# Minibinder design against the hydrogenase maturation peptidase HycI

The starting design is a 67-residue minibinder that lays a helix and a strand against HycI, a hydrogenase maturation peptidase from a Candidatus Bathyarchaeota archaeon. Every structure and binding effect here is computed, not measured.

Target sequence: MELVKQLREWLAGAEKVVVLGVGNPLRRDDAVGLAVARRLKELGADAIEGVCVLEAGSAPENLLGKVVSLKPSHVIIVDAAAHGSRPGSIRLIRPGDARSAHLVSTHTLPLGFLCSYIEREARSRIIVIGIQPADIGLGEGLSPEVDLAARELAKLLYELLASRRPKCST

Starting design: EPLYGDEPDPARYVLLKTVRFDDERAARRLAELFREEFDPEDYFAPVLFRRGGDYYVRFFLPRDRAQ

Backbone model:
């Protein structure tokens, strides 16, 4: 309930929203952000006016140019975030708080740095939705708690995006 | 091909990531932002180069942090 209210308020009046799903499909629950993005596309979120869903996978930096070119007012990044909660727990994380967080492996640029680039180049508001993983070992497939959270989050995001009122829908 | 920066000593640094752009200014701005946000004692300065009509930014991490 608090998550729904926070996201609704954050998205109020958003003209152009990019949803960026981050994750490694070969690392169990580390794929959760990608799973949310895929489910959003299956629900038809890309057909919502002013919404674009991107599956960044394990290399979100490769989409920086594309994200900036879309000139989004708002960017939602979905990723696994291992910070002391029950598996499948969802947290809203500000980009500045993600700057030094260890949300991803050492094989990628820090998420906070990528957010800084997008904020500077597109002047977007950014929020990170972190889902607590249970298992990030090698392998495919989400754990049950994380899979449930991904399905519920995708449904929630779809409903919030579809029901928002862009200030300047052109 | 090299536009700025020198490749670091491979005994001390490993490649963290290479990012490709089709636009030099976008690549340069990413490299400049990295230098603004990260302490050079923690990371080696990014290297910008052109190859095959594209622009690449390489980022490096000290070996003792590349676990």
């Amino acid at each position: 309930m608090e998550l729904v209210k926070q996201l609704r308020e954050w998205l109020a009046g958003a003209e152009k929203v990019v949803v960026l799903g981050v994750g490694n499909p070969l690392r169990r629950d580390d794929a959760v952000g990608l799973a949310v993005a895929r489910r959003l596309k299956e629900l038809g979120a890309d057909a919502i006016e002013g919404v674009c869903v991107l599956e960044a996978g394990s290399a979100p930096e490769n989409l920086l140019g594309k994200v900036v070119s879309l000139k989004p007012s708002h960017v939602i990044i979905v990723d696994a975030a291992a910070h002391g909660s029950r598996p499948g727990s969802i947290r809203l994380i500000r980009p500045g708080d993600a700057r030094s967080a260890h949300l991803v492996s050492t094989h990628t640029l820090p998420l906070g740095f990528l957010c800084s680039y997008i904020e500077r180049e597109a002047r977007s508001r950014i929020i990170v939705i972190g889902i607590q993983p249970a298992d990030i070992g090698l392998g495919e497939g989400l754990s049950p708690e994380v899979d449930l959270a991904a399905r519920e989050l995708a449904k929630l995001l779809y409903e919030l995006l579809a029901s928002r009122r862009p200030k300047c829908s052109t | 091909e090299p536009l700025y920066g020198d490749e670091p000593d491979p005994a001390r640094y490993v490649l963290l990531k290479t990012v490709r752009f089709d636009d030099e200014r976008a690549a340069r701005r990413l490299a400049e932002l990295f230098r603004e946000e990260f302490d050079p004692e923690d990371y080696f300065a990014p290297v910008l180069f052109r190859r095959g009509g594209d622009y690449y930014v390489r980022f490096f991490l000290p070996r003792d942090r590349a676990q």

Binder L30, L33 and F34 on helix 1, F38 in the following loop and F59 on strand 4 gather around target F113. L30 and L33 also reach target Y117. Salt bridges border this hydrophobic patch: binder K17, R29, E36 and E37 pair with target E61, E121, R120 and R99, respectively.

Each design mutates the working design, the best one so far, and is compared with it.

## 1. A26V/R29A/F34P

A26V/R29A/F34P produces much looser predicted binding, with no reliable pose. In helix 1, A26 had a backbone hydrogen bond to target Y117, R29 paired with target E121, and F34 lay against target F113. Alanine cannot form a salt bridge and proline tends to break helices, so either could contribute.

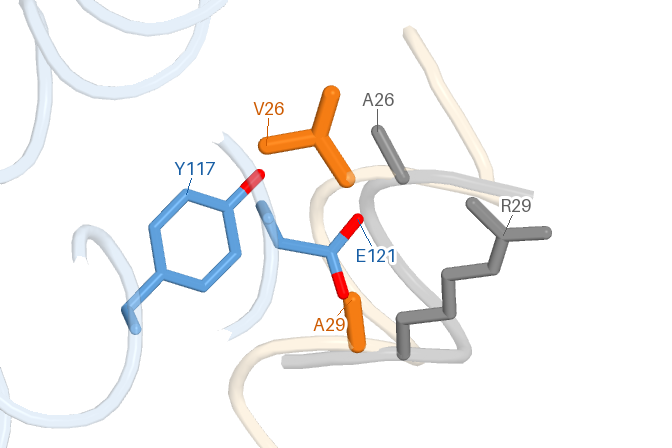
R29A and A26V beside target Y117 and E121, with old side chains gray, new ones orange and target residues blue. These views use one predicted model apiece and draw its polar contacts as dashes; the text counts only contacts that most of the models share.

## 2. F21L/L30K

Under F21L/L30K, predicted affinity drops sharply, and the binder's placement becomes uncertain. F21 on strand 2 only grazed target Y117, whereas L30 nestled among target L64, F113 and Y117. Burying a charged lysine there is the likelier problem.

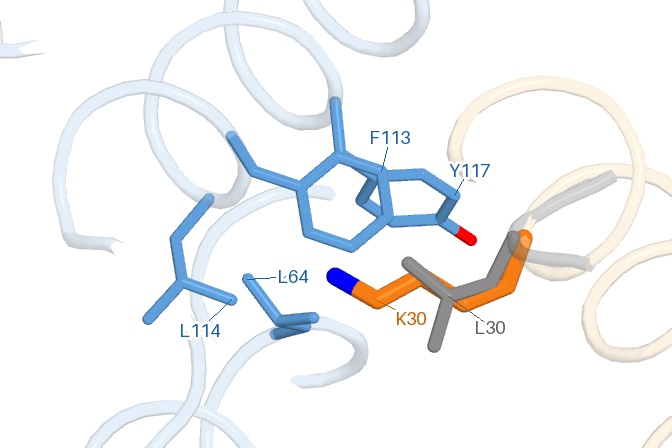
L30K, laid onto the earlier pose, with target L64, F113, L114 and Y117.

## 3. L30F/L33Y/E37V

Modelling L30F/L33Y/E37V suggests poorer binding and yields no dependable pose. Aromatic rings may crowd the space the two leucines filled beside target F113 and Y117. Valine also cannot reproduce E37's salt bridge to target R99 or its hydrogen bond to target S116.

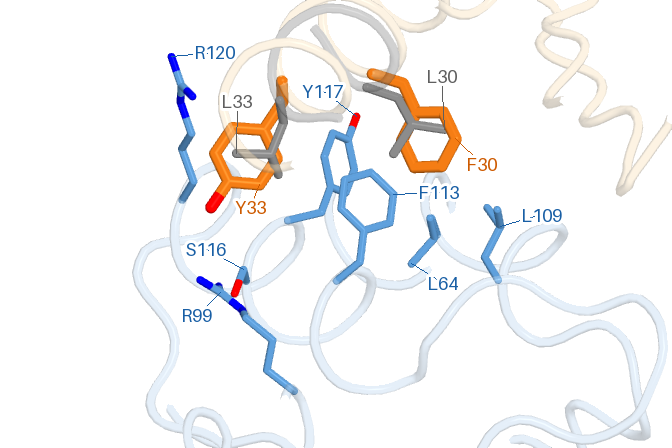
L33Y and L30F near target L64, F113, S116, Y117 and R120.

## 4. T18V/A26L

Predicted binding by the T18V/A26L variant surpasses that of the working design. L26 keeps the backbone hydrogen bond to target Y117, and its longer side chain reaches target V68 and E121. Position 18 on strand 2 just brushes target N62 either way, so the added packing is the more plausible cause. Both mutations carry forward.

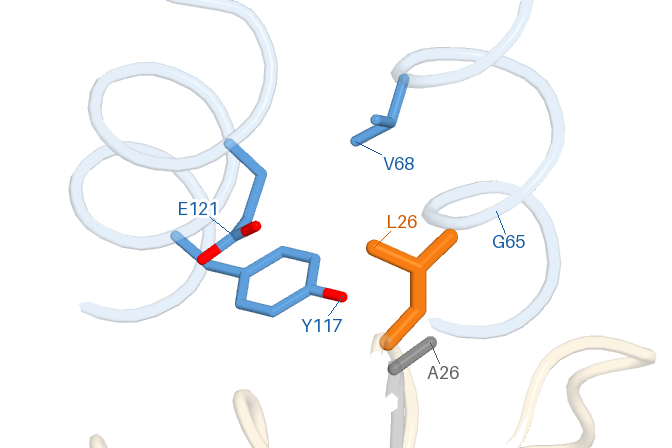
A26L with target G65, V68, Y117 and E121.

## 5. V18Q/Q67I

The V18Q/Q67I variant's predicted affinity is essentially maintained. Q18 skims target N62 as valine did, and the binder's terminal residue 67 has no lasting contact in either form. Neither mutation is kept.

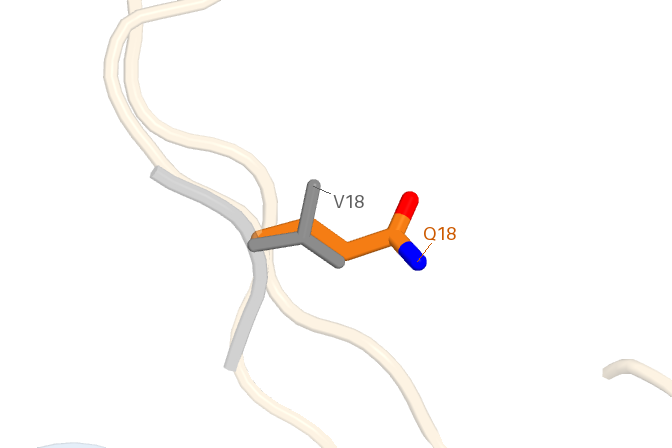
V18Q, with no target residue near enough to draw.

## 6. F21Y/F38Y

F21Y/F38Y produces far looser predicted binding, without a trustworthy pose. In the working design, F21 rests on target L64, G65 and Y117, and F38 on target P110 and F113. Each tyrosine adds a hydroxyl that may find neither room nor a partner on these largely nonpolar surfaces.

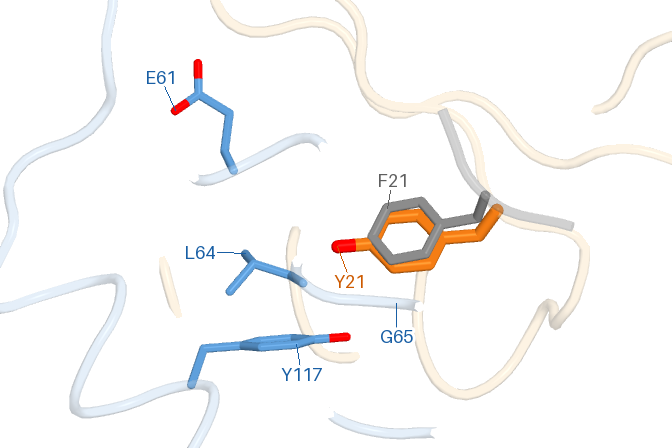
F21Y with target E61, L64, G65 and Y117.

## 7. V19T/R29S

Under V19T/R29S, predicted affinity goes down. On strand 2, V19 packed against target E61, while T19 only brushes target E61 and N62. S29 hydrogen-bonds to target E121 but gives up arginine's packing and salt bridge. Thinner contact at both positions may explain the decline.

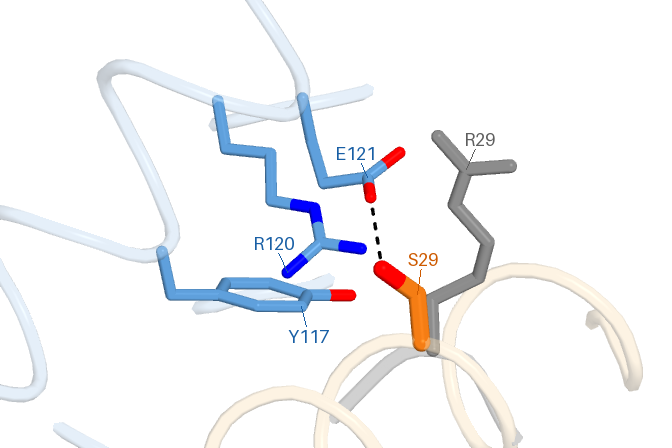
R29S with target Y117, R120 and E121.

## 8. V18T/L30W/L33D

Modelling V18T/L30W/L33D suggests much poorer binding, and no pose is credible. V18T merely restores a peripheral starting residue. The others replace the leucines covering target F113 and Y117, where tryptophan is probably too large and aspartate costly to bury.

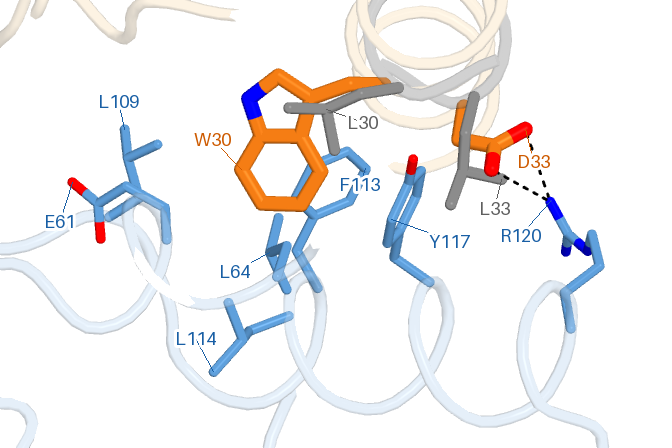
L30W and L33D near target L64, F113, Y117 and R120.

## 9. V19Y/F21R/F34V

Predicted binding by the V19Y/F21R/F34V variant trails far behind the working design, with its pose unresolved. Tyrosine adds bulk beside target E61, arginine brings charge toward target L64 and Y117, and valine offers target F113 less surface than F34 did. Any of these could matter.

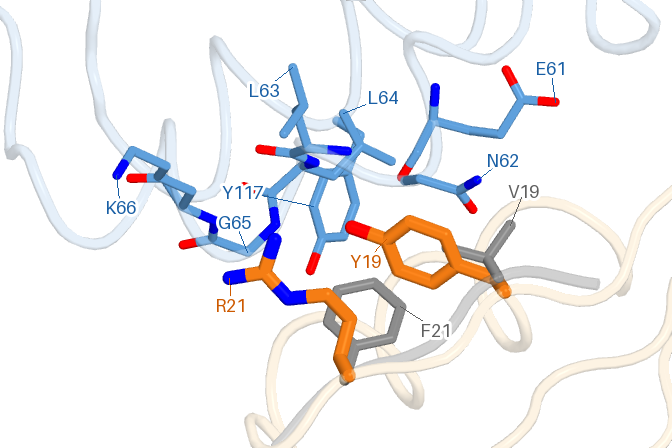
F21R and V19Y, laid onto the earlier pose, near target E61, L64, G65 and Y117.

## 10. K17S/R29N

The K17S/R29N variant's predicted affinity increases. Both salt bridges become hydrogen bonds with packing retained: S17 on strand 2 meets target E61, and N29 meets target E121. Binder L33 loses contact with target R120. Shorter polar side chains may cost less to hold still, and unlike S29 in design 7, N29 still packs against its partner. Both mutations carry forward.

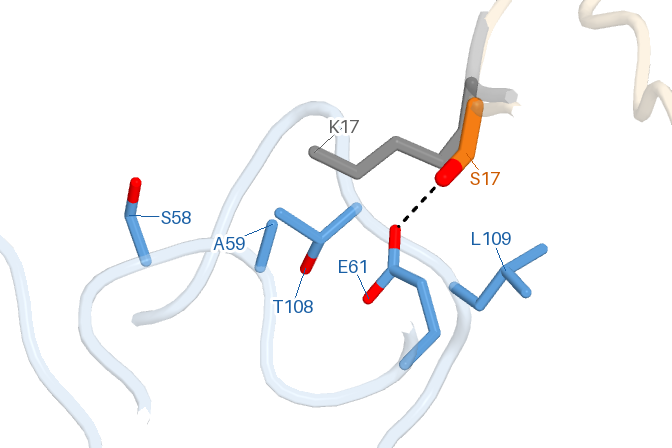
K17S with target E61, T108 and L109.

## 11. F21V/F34Y

F21V/F34Y produces much looser predicted binding. V21 loses target L64 and Y117 and only grazes G65, suggesting that valine is too short. Y34 still lies against target F113, though its hydroxyl could carry a cost the contacts do not reveal.

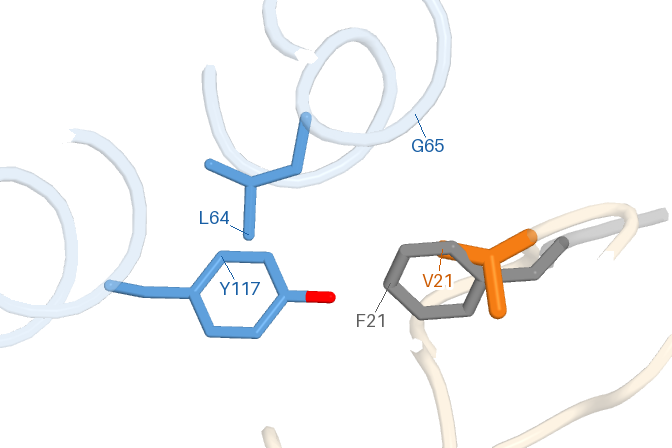
F21V with target L64, G65 and Y117.

## 12. L16R/L26R

Under L16R/L26R, predicted affinity falls. On strand 2, R16 keeps target T108 but loses H107, and binder F21 slips off target L64. R26 touches target V68 and E121 and retains the backbone bond to Y117, yet forms no salt bridge. Lost packing and unpaired charge are plausible causes.

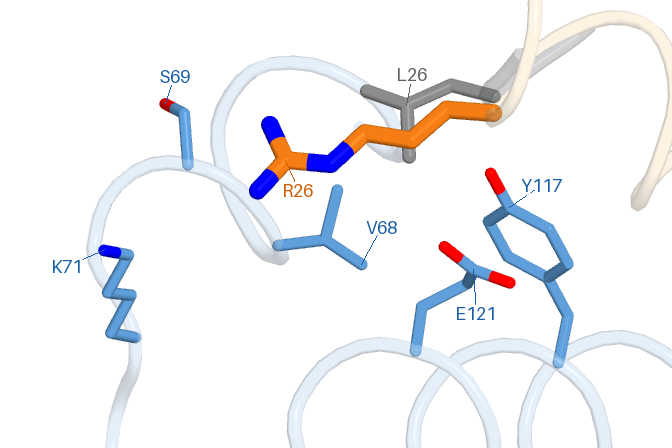
L26R with target V68, K71, Y117 and E121.

## 13. S17A/F21L

Modelling S17A/F21L suggests roughly unchanged binding. A17 loses the hydrogen bond to target E61 but still packs there and adds target L109. L21 makes only glancing contact with target G65 and Y117, while binder V19 takes over contact with target L64. These shifts may cancel, and the working design stays.

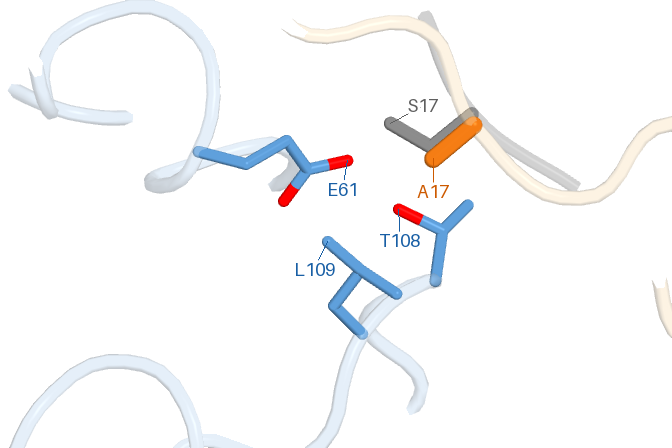
S17A with target E61, T108 and L109.

## 14. L33N/E37V

Predicted binding by the L33N/E37V variant trails that of the working design. N33 keeps target F113 and hydrogen-bonds to R120 but lets go of S116 and Y117. V37 trades its bonds to target R99 and S116 for a faint touch on F113, and binder L16 leaves target H107. The new hydrogen bond apparently cannot repay these losses.

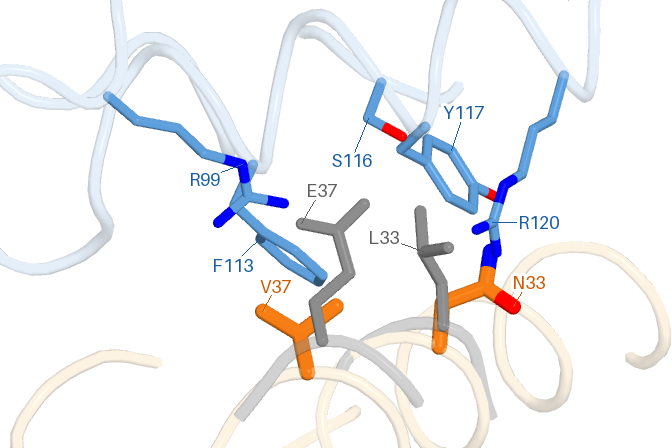
L33N and E37V with target R99, F113, S116, Y117 and R120.

## 15. L26Q/F38Q

The L26Q/F38Q variant's predicted affinity decreases. Q26 retains the backbone bond to target Y117 but no longer packs against E121. Q38 loses target P110 and only skims R99 and F113, while binder L16 loses target H107. Polar amides seem poor substitutes for this hydrophobic packing.

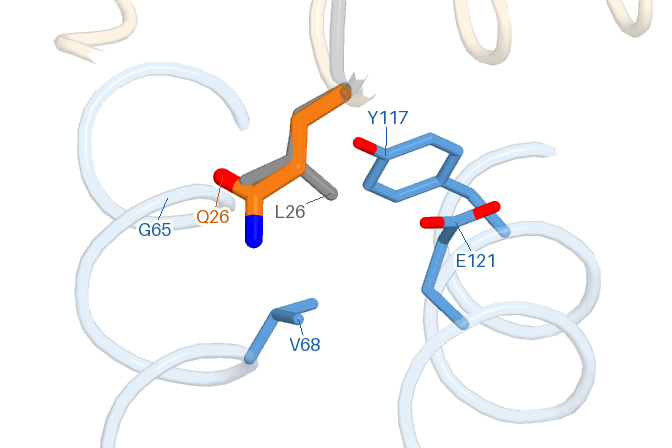
L26Q with target G65, V68, Y117 and E121.

## 16. P2I/F21M/F38M

P2I/F21M/F38M produces about equivalent predicted binding. Position 2 on strand 1 stays clear of the target. M21 holds target L64 and Y117, though not G65, and M38 lightly touches target P110 and F113. Binder Y43 gains target P110 as L16 loses target H107. Flexible, nonpolar methionine may preserve enough of each ring's role. Nothing is carried forward.

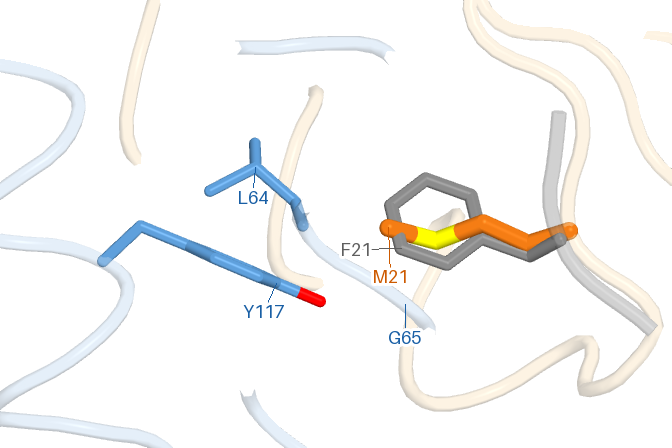
F21M with target L64, G65 and Y117.

## 17. F21M/A45I/Y55F

Under F21M/A45I/Y55F, predicted affinity goes down. M21 sits as in design 16, and neither loop position 45 nor position 55 on strand 4 steadily touches the target. Binder F44 gains target T108 and L109, while L16 loses T108. These contacts do not clearly explain the decline.

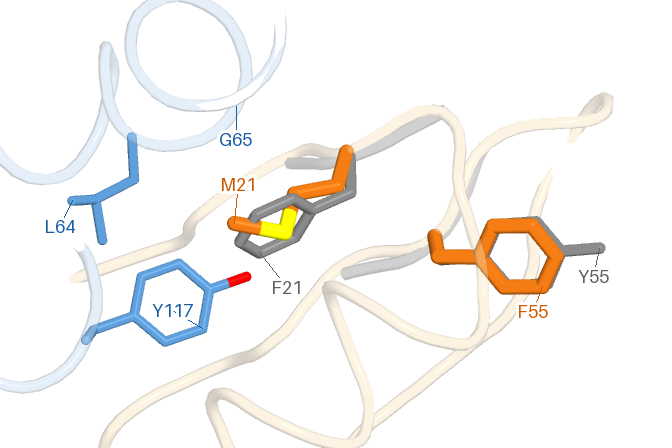
F21M and Y55F, with target L64, G65 and Y117.

## 18. E36R/F38M/P62R

Modelling E36R/F38M/P62R suggests better binding. M38 packs against target P110 and F113 as phenylalanine did, and binder L33 regains target R120. Binder position 62 on strand 4 has no steady contact before or after. On helix 1, R36 replaces a salt bridge with a like charge near target R120, normally a penalty, so the contacts leave the gain largely unexplained. All three mutations are kept.

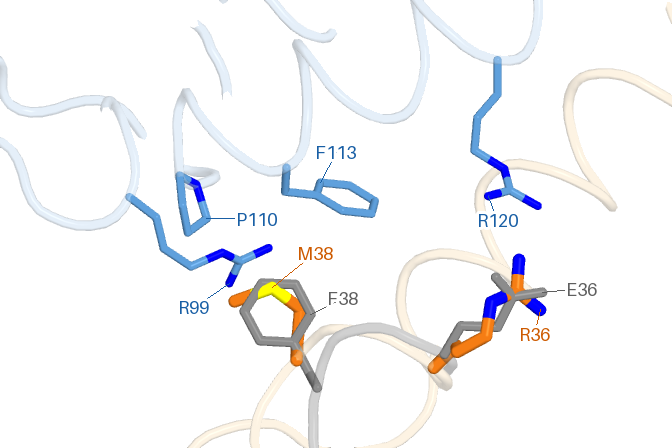
F38M and E36R with target R99, P110, F113 and R120.

## The final design

Design 18 is the best overall, combining K17S/T18V/A26L/R29N/E36R/F38M/P62R. Its modelled interface is confident, and it is predicted to bind far better than the starting design.

Final sequence: EPLYGDEPDPARYVLLSVVRFDDERLARNLAELFRREMDPEDYFAPVLFRRGGDYYVRFFLRRDRAQ

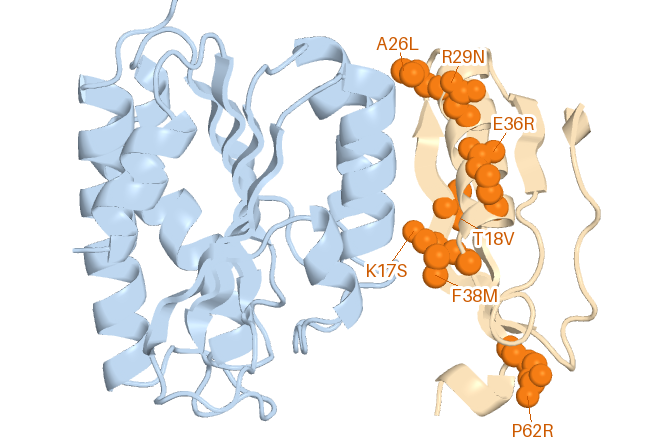
The final complex, with the target pale blue, the binder pale orange and side chains that differ from the start as orange spheres.

## What the predictions favor

Mutations always came in groups, so these preferences are inferences.

The predictions favor nonpolar cover over target L64, L109, P110, F113 and Y117. Binder L30, L33 and F34 are central, and every design that altered them fared worse. Leucine suits binder positions 16 and 26, with V19 and F59 adding packing. Position 21 suits phenylalanine, though leucine or methionine can be tolerated, and position 38 accepts phenylalanine or methionine.

At the rim, they favor short polar side chains that still pack: binder S17 against target E61, and N29 against target E121, which also pairs with binder R25 in the final design. Binder E37 is worth keeping for target R99 and S116, whereas the salt bridge from position 36 appears dispensable.

They disfavor charge or extra bulk at binder positions 30 and 33, proline within helix 1, valine at 21, and polar replacements for the hydrophobic residues at 21, 26 and 38.